The target was an N-acetyltransferase domain-containing protein, with the sequence: MADWEIRPASAADVEAVAELRAVVLRADLERLGRYDEQRVRQRLRNAFVPAHTWVVEVGDAFAGCVSLRPAGDARWLEHFYLAPHLQGSGIGTAVLRGLLEQCDRDGTLVRLNVLQGSPARRLYERHGFTLETEDPVDVFMVREPALPVRDK

The starting design was a minibinder of 66 residues, with the sequence: PEWPAEAAQMSPEEKLKFRQFMQARYQRRHEKRLEAIAAGEDPEDVDAELDQNFEKDFYEWEDEQQ

Here is the predicted structure of the unmutated complex.
């Protein structure tokens, strides 16, 4: 299985993340009639905050990213992308599980949105996310932190 | 942007008020996104605008609570 690691992002990562976003979201955005090559990249550049972002590396190569942005009483999980050749490898599940375990320890509510029809919705549902609201473009989901196990 | 990111360190009353602010904000986002979609506009512009104004909106709301 591929060895992978996570490191903090820096400003130097922005273009790699923007390119990966365009690749990962293309099929869903095209299905919704909303794919624009320049806009999909520029949205990432405008929203990119390295301090909230981690890069996934495989063999010292950029392979993915994830952001966990402070958002009031919650954290917003966003920009969670993995290179297509690594999808189905278990890396995405491992990253998500690790982040959510930290949020549980912190007592942090997590929110996210996915494009309508995205297969990622099922992944998030399996990890405790439920529908909060939706519109014709996006599904908004929320996850309550796991309660502490009552100890003896 | 600087937010009251220490929600877990707020008093119970402050947490309740902050949660009320966030609930109203998410409802406002939903309504604005529906308007944008109906107008043929990009709903992500709504998200970006609200995110950019988060700190300002919160402090204005907080001042109004006093």
């Amino acid at each position: 299985m591929a060895d992978w690691e996570i490191r903090p992002a820096s400003a130097a990562d922005v273009e790699a993340v923007a390119e990966l976003r365009a690749v990962v979201l293309r099929a869903d955005l095209e299905r919704l009639g909303r794919y624009d090559e320049q806009r999909v990249r520029q949205r990432l550049r405008n929203a990119f905050v390295p301090a909230h972002t981690w890069v996934v590396e495989v063999g010292d190569a950029f392979a993915g990213c994830v952001s966990l942005r402070p958002a009031g009483d919650a954290r917003w999980l966003e920009h969670f992308y993995l290179a297509p050749h690594l999808q189905g490898s278990g890396i995405g599940t491992a990253v998500l599980r690790g982040l959510l375990e930290q949020c549980d320890r912190d007592g942090t509510l997590v929110r996210l949105n996915v494009l309508q029809g995205s297969p990622a919705r099922r992944l998030y549902e399996r990890h405790g996310f439920t529908l909060e609201t939706e519109d014709p473009v996006d599904v908004f989901m929320v996850r309550e932190p796991a309660l502490p196990v009552r100890d003896k | 942007p600087e937010w009251p990111a220490e929600a877990a360190q707020m008093s119970p009353e402050e947490k309740l008020k902050f949660r009320q602010f966030m609930q109203a904000r998410y409802q406002r986002r939903h309504e604005k996104r529906l308007e944008a979609i109906a107008a043929g506009e990009d709903p992500e512009d709504v998200d970006a605008e609200l995110d950019q104004n988060f700190e300002k909106d919160f402090y204005e709301w907080e001042d109004e609570q006093q």

The site spanned several chemically distinct patches of the target. Helix 2 of the binder ran from the target loop at G72 and D73, across a strand surface bearing W76, R111, T133 and F140, to the acidic and nonpolar stretch from D135 to D138. The binder's next loop and helix 3 presented acidic side chains to target R21, R43 and R69. All structures and outcomes described here were predicted by a structural model, and although plausible, they remain unverified by experiment. Each step made one or more replacements in the binder and was compared with the incumbent, the best design up to that point.

## Step 1: A7V

In the A7V variant, the binder's predicted hold on the target was stronger. Binder A7, in helix 1, had made no stable contact, whereas valine just reached target G72. The pose shifted, and binder M22 came to rest against target D73. The larger nonpolar side chain may have helped seat the binder on this loop. A7V was carried forward.

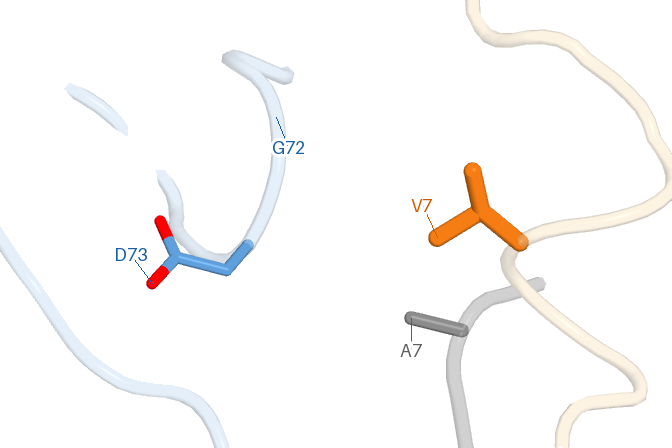
A7V is shown with the old side chain in gray, the new one in orange, and target G72 and D73 in blue. Throughout, dashed lines are the polar contacts of just the one model drawn; a bond that most other predictions lack is treated as absent in the text.

## Step 2: P4A+A24G+Q52A+D63A

The P4A+A24G+Q52A+D63A variant was predicted to be a far weaker binder than the incumbent and was discarded. None of the original residues had touched the target consistently, and the variant could not be placed reliably, so contacts did not explain the loss. Glycine may have destabilized helix 2, but its effect could not be separated from those of the other replacements.

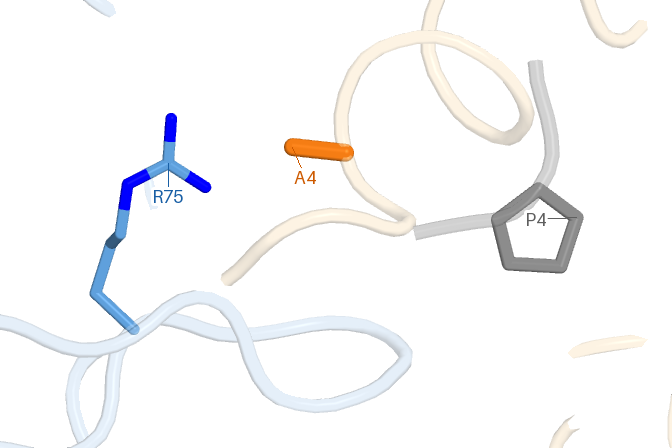
P4A is shown near target R75, with the variant laid onto the earlier design's pose.

## Step 3: D47N

The D47N variant was computed to bind the target less tightly than the incumbent and was not retained. Neither aspartate nor asparagine at this helix 3 position made a lasting contact. The pose nevertheless moved, parting binder W3 from target P70 and binder M22 from target D73. Removing the charge therefore seemed to act indirectly, perhaps through the arrangement of the binder's helices.

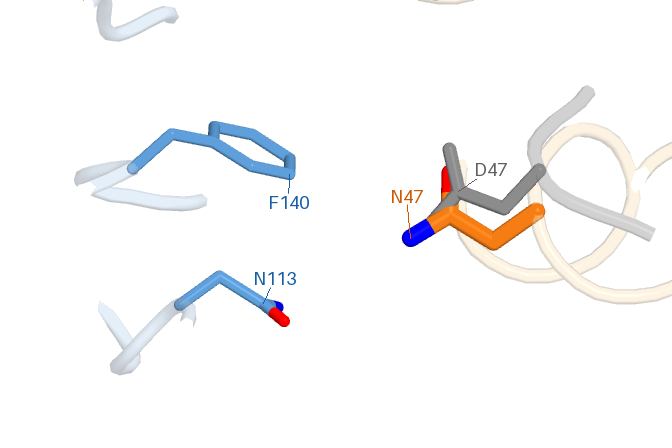
D47N is shown with target N113 and F140.

## Step 4: L34N

For the L34N variant, the modelled interface bound far worse, and leucine was kept. Binder L34, in helix 2, had grazed target D135 and P136, while asparagine grazed only D135. In the altered pose, binder W3 moved from target P70 to W54, binder M22 lost target D73 and gained A71, and binder H30 lost its hydrogen bond to target T133. A new salt bridge from binder D42 to target R34 did not compensate. Despite its light contact, the nonpolar leucine probably helped position helix 2, a role ill suited to polar, helix-disfavoring asparagine.

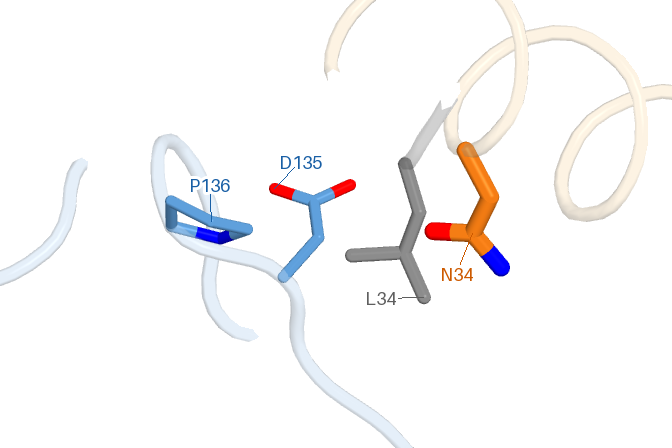
L34N is shown with target D135 and P136.

## Step 5: A5E+E14L+Q23R+N53S

Taken together, A5E+E14L+Q23R+N53S pushed predicted binding upward. These positions, spread over all three helices, had no persistent target contact before or after the change, although binder P4 gained packing against target P70. The benefit may have come from an adjustment within the binder, and no single replacement could be credited. All four entered the incumbent alongside A7V.

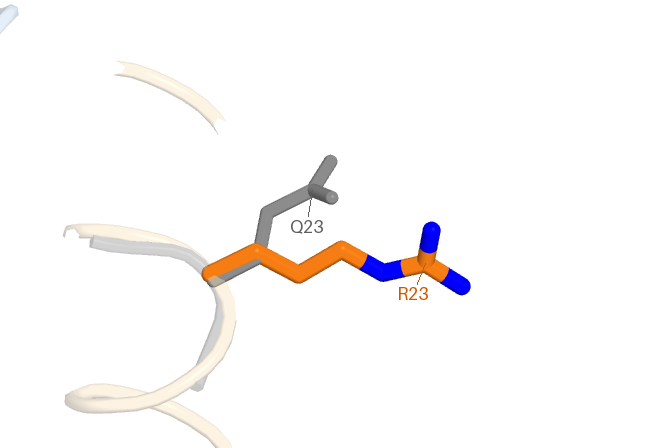
Q23R is shown, with no target residue close enough to be drawn.

## Step 6: A48E

With A48E engineered into the binder, the target was expected to find it an essentially unchanged partner. Alanine at this helix 3 position had not engaged the target, whereas glutamate formed a salt bridge with target R43. That arginine was already paired with binder D42, E44 and D45, so a further carboxylate may have had little to add. The incumbent kept A48.

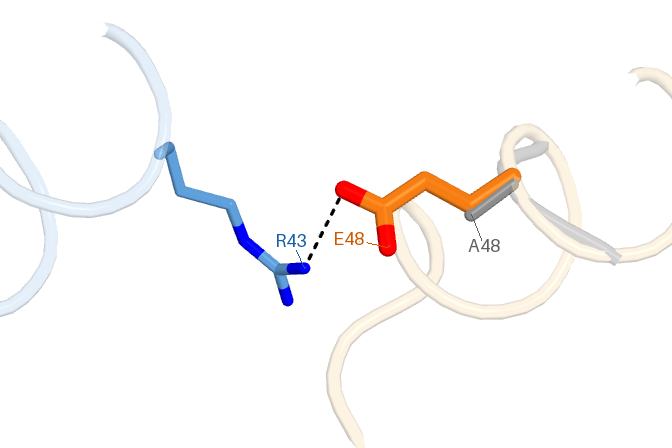
A48E is shown with target R43.

## Step 7: E2P

In the E2P variant, the binder's computed hold on the target was about the same. Binder E2, at the start of helix 1, had formed a salt bridge with target R75, while proline only brushed target G72. The ion pair appeared dispensable, as exposed pairs near a chain end often are. The replacement was not adopted.

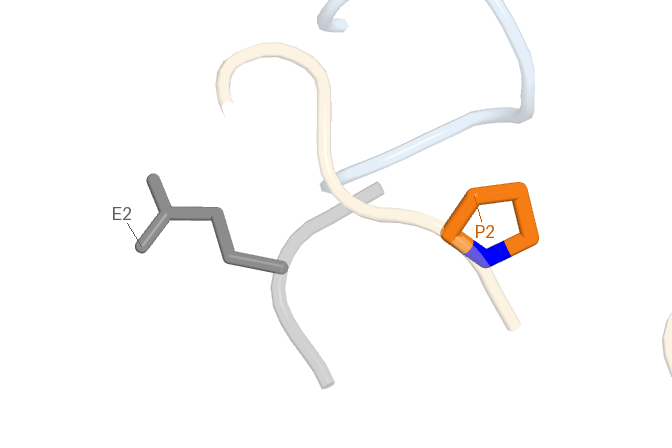
E2P is shown with the old binder laid onto the new pose and no target residue near enough to draw.

## Step 8: E31A

The E31A variant was scarcely different from the incumbent in predicted binding. Position 31 lay in helix 2, but neither side chain made regular contact with the target. Both residues suit a helix, which may explain why the exchange was tolerated. The incumbent retained E31.

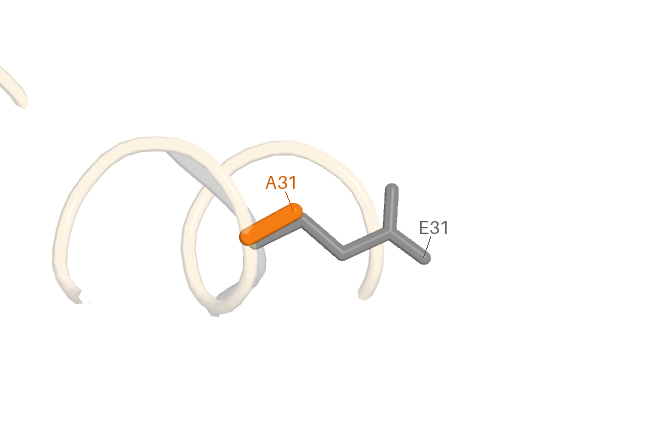
E31A is shown, with no target residue within drawing distance.

## Step 9: Y59F

The Y59F variant was modelled as binding about as tightly as the incumbent and was not carried forward. The replacement removed a hydroxyl group in helix 3 while preserving the aromatic ring. Neither residue engaged the target steadily, consistent with the hydroxyl having no role at the interface.

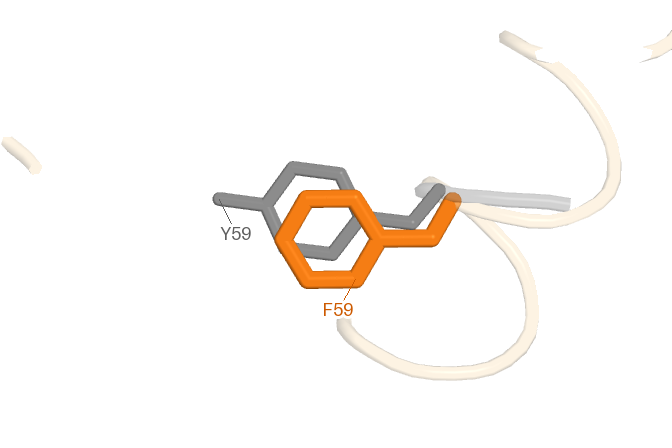
Y59F is shown without target residues, none being close enough to draw.

## Step 10: M22Q

For the M22Q variant, the interface was predicted to bind worse. Binder M22, in helix 2, had lain against target G72 and D73, whereas glutamine made only glancing contact with target A71, G72 and D73. A glycine leaves the loop backbone accessible, and flexible, nonpolar methionine probably covered it better than an amide that is costly to remove from water. Methionine was retained.

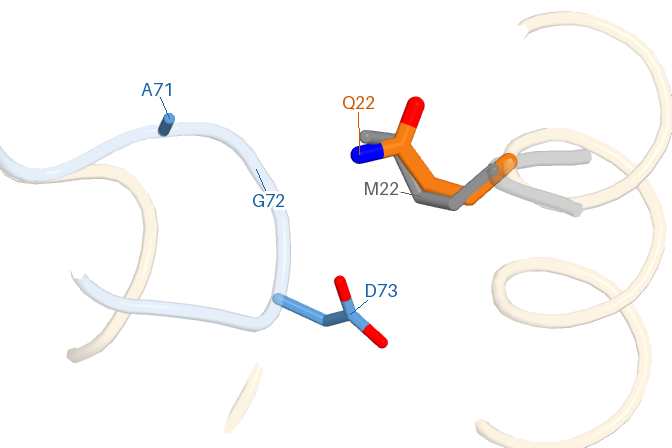
M22Q is shown with target A71, G72 and D73.

## Step 11: R19Q

In essence, R19Q moved predicted binding in neither direction. Binder R19, in helix 2, had formed a salt bridge with target D73 in the starting design, but by this stage it only skimmed that residue. Glutamine made no stable contact, so apparently little was given up. The incumbent kept arginine.

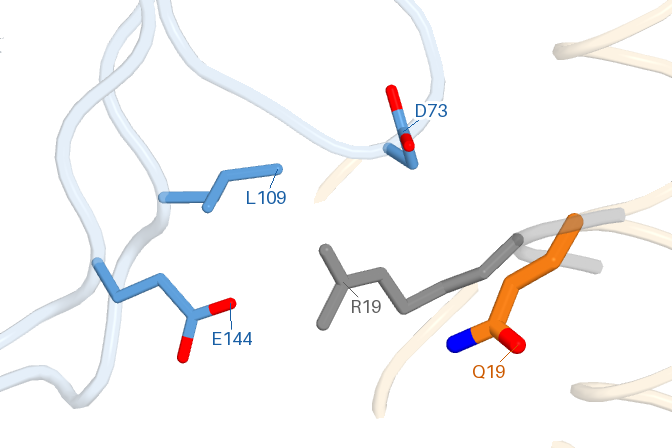
R19Q is shown with target D73, L109 and E144.

## Step 12: E2T+V7L+L34F+I37A

With E2T+V7L+L34F+I37A built in, the binder was predicted to be a far looser partner for the target, and the variant was rejected. No dependable pose emerged. In the incumbent, E2 had paired with target R75, V7 had lightly touched target G72 and D73, and L34 had grazed target D135 and P136. Binder I37 had packed against target D135, P136 and V137. Shortening it to alanine plausibly removed useful nonpolar surface, although the bulkier residues at binder positions 7 and 34 could also have contributed.

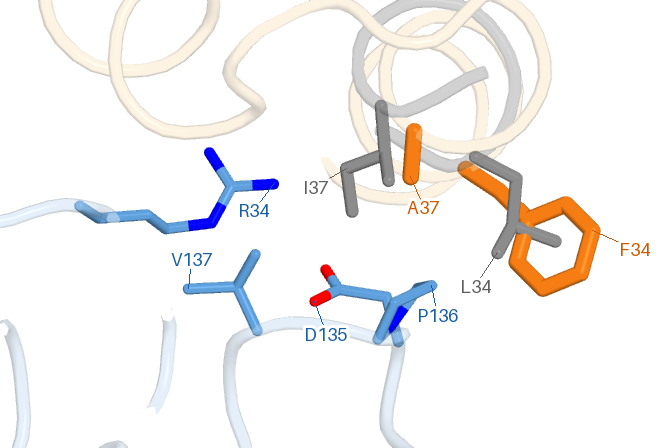
I37A and L34F are shown with target R34, D135, P136 and V137.

## Step 13: F18L

In the F18L variant, the binder's modelled hold on the target was stronger. Binder F18, in helix 2, had covered target G72 and D73. Leucine kept only the D73 contact, while binder W3 gained packing against target A71. The smaller, still nonpolar side chain may have let helix 1 settle closer to this part of the target. F18L was carried forward.

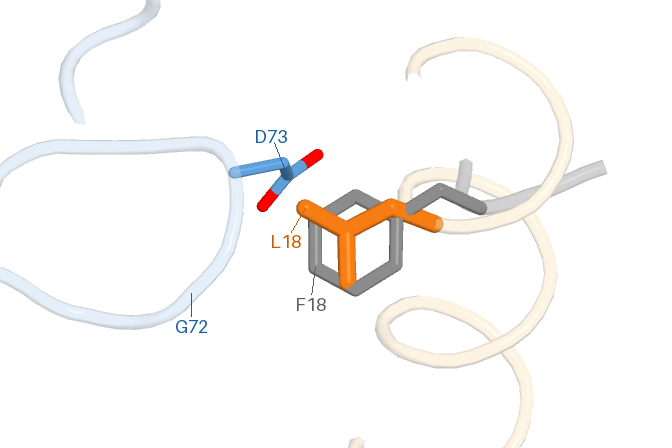
F18L is shown with target G72 and D73.

## Step 14: L18K+R19E+Y26M+E44Y

The L18K+R19E+Y26M+E44Y variant was computed to be a much weaker binder than the incumbent and was set aside. In helix 2, K18 lay against target G72 and D73, where leucine had met only D73. Binder R19 had by now paired with target E144, and glutamate lost that bridge while bringing a like charge near target D73. Binder M26 kept the tyrosine's contact with target W76 but exchanged target R111 for E132 and F140.

In helix 3, Y44 still packed against target R43 and hydrogen-bonded to target D138, but the salt bridges to target R21 and R43 were gone. The pose shifted, taking binder W3 from target P70, A71 and G72 to target W54, V66 and L99. Poorer charge complementarity was a likely contributor, though no replacement was isolated.

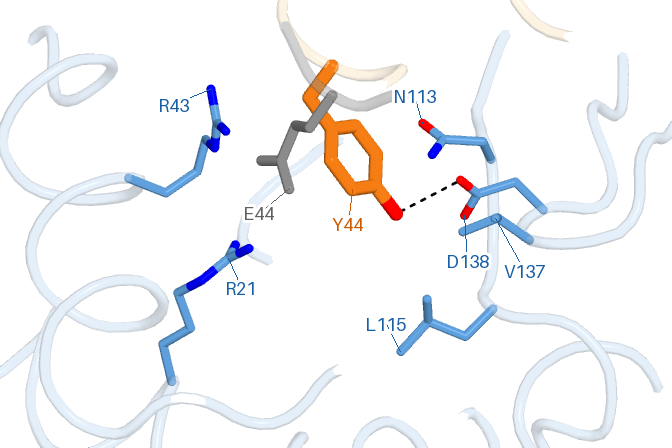
E44Y is shown with target R21, R43, N113, L115, V137 and D138.

## Step 15: M22Y

The M22Y variant was predicted to bind far less tightly than the incumbent and was not kept. Tyrosine lay against target A71 and G72, in place of methionine's G72 and D73, and the binder moved. Binder W3 lost target A71 and G72, and binder P4 lost target P70. New contacts of binder W3 with target L68, and of binder V7 and K15 with target D73, did not make up the difference. Together with M22Q, this suggested that position 22 needed a side chain both nonpolar and pliable.

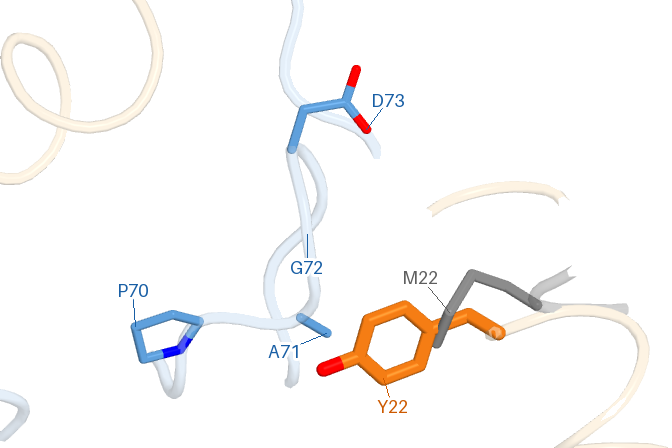
M22Y is shown with target P70, A71, G72 and D73.

## Step 16: P4Y

For the P4Y variant, the computed interface bound much as before. Proline and tyrosine at this helix 1 position both rested against target P70, so either ring seemed able to supply the contact. The incumbent kept proline.

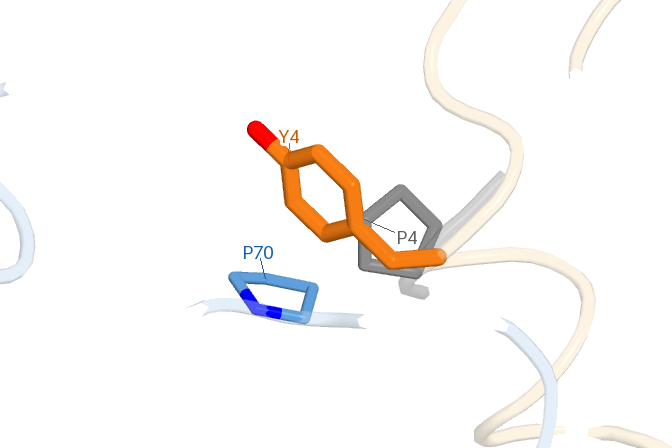
P4Y is shown with target P70.

## Step 17: D51E

In effect, D51E left predicted binding where it was. Glutamate preserved the salt bridge from helix 3 to target R69, whose flexible side chain presumably accommodated the extra methylene group. Aspartate remained in the incumbent.

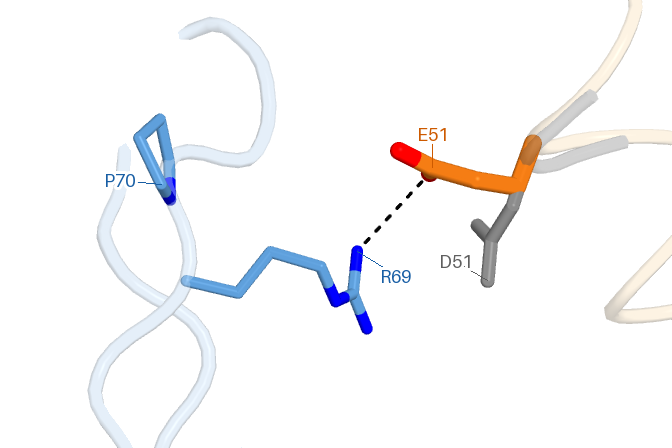
D51E is shown with target R69 and P70.

## Step 18: R29Y+E41D+D42I+E44G

With R29Y+E41D+D42I+E44G introduced, the target was expected to find the binder a much looser partner. The variant had no trustworthy pose and was discarded. Binder R29, in helix 2, had lain against target F140, and loop residue E41 had just reached target R34. Binder D42 had paired with target R43, and binder E44 with target R21 and R43. Losing these two carboxylates may have undone the attachment to the basic patch, but added flexibility from glycine or the other replacements could have shared the responsibility.

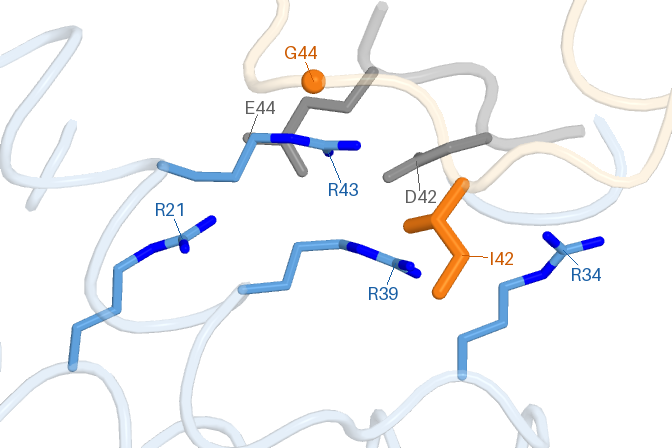
D42I and E44G are shown with target R21, R34, R39 and R43.

## Step 19: W3L

In the W3L variant, the binder's predicted hold on the target was weaker. Binder W3, in helix 1, had spread across target P70, A71 and G72, whereas leucine made no sustained contact. The broad indole ring probably offered reach and surface that the smaller side chain lacked. Tryptophan was retained.

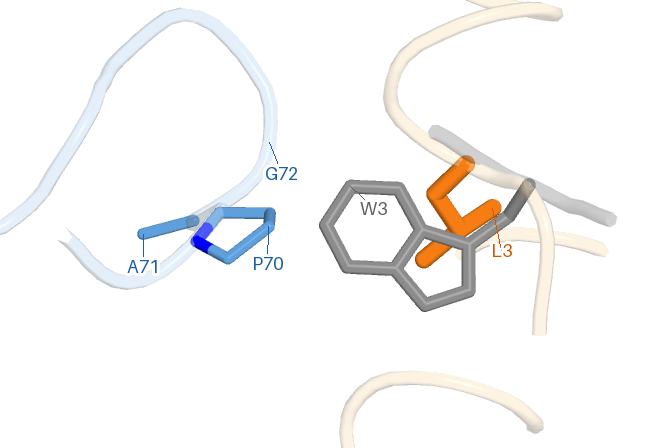
W3L is shown with target P70, A71 and G72.

## The resulting design and the target's preferences

The best design overall was the incumbent established in step 13, which carried A5E+A7V+E14L+F18L+Q23R+N53S and was predicted to bind far better than the starting design, with a confidently modelled interface. Its sequence was: PEWPEEVAQMSPELKLKLRQFMRARYQRRHEKRLEAIAAGEDPEDVDAELDQSFEKDFYEWEDEQQ

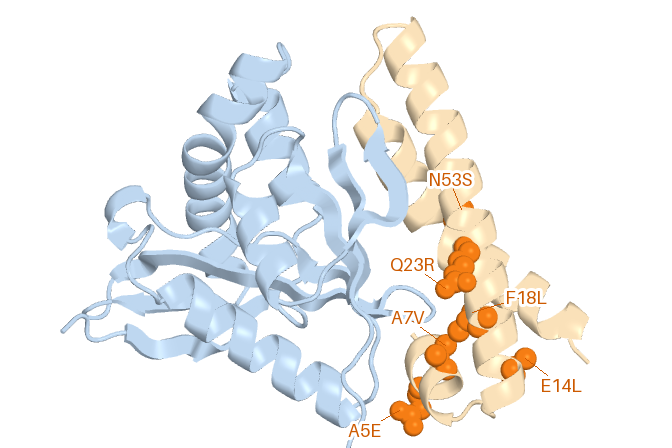
The whole final complex is shown with the target in pale blue, the binder in pale orange, and side chains that differ from the start as orange spheres.

At the target segment from P70 to D73, the predictions favored nonpolar side chains of well-matched size. In the binder, these were tryptophan over leucine at position 3, valine over alanine at 7, leucine over phenylalanine at 18, and methionine over glutamine or tyrosine at 22. Proline and tyrosine served about equally at position 4, and binder F54 also lay against target G72. Every accepted step added packing on this segment through a residue that had not itself been replaced.

Along helix 2, the favored design placed Y26 against target W76 and R111, R29 against target F140, and H30 in a hydrogen bond with target T133. Binder R33 paired with target D135 and D138, while binder I37 and P43 supplied nonpolar contact around target V137. None of these residues was replaced alone, so their individual contributions remained uncertain. Nearby, binder position 34 favored leucine over asparagine.

Opposite target R21 and R43, the predictions favored keeping the binder's acidic cluster of D42, E44 and D45, with either aspartate or glutamate at binder position 51 for target R69. Further ion pairs, from binder position 2 or 48, made little predicted difference. Binder R19 ended up paired with target E144, while binder R23 lay near the like charge of target R111, with unknown effect. The predictions argued against polar or bulky aromatic residues at binder position 22, against combinations that removed binder I37 or the charge of E44, and against treating a residue such as binder D47 as freely replaceable merely because it made no steady contact.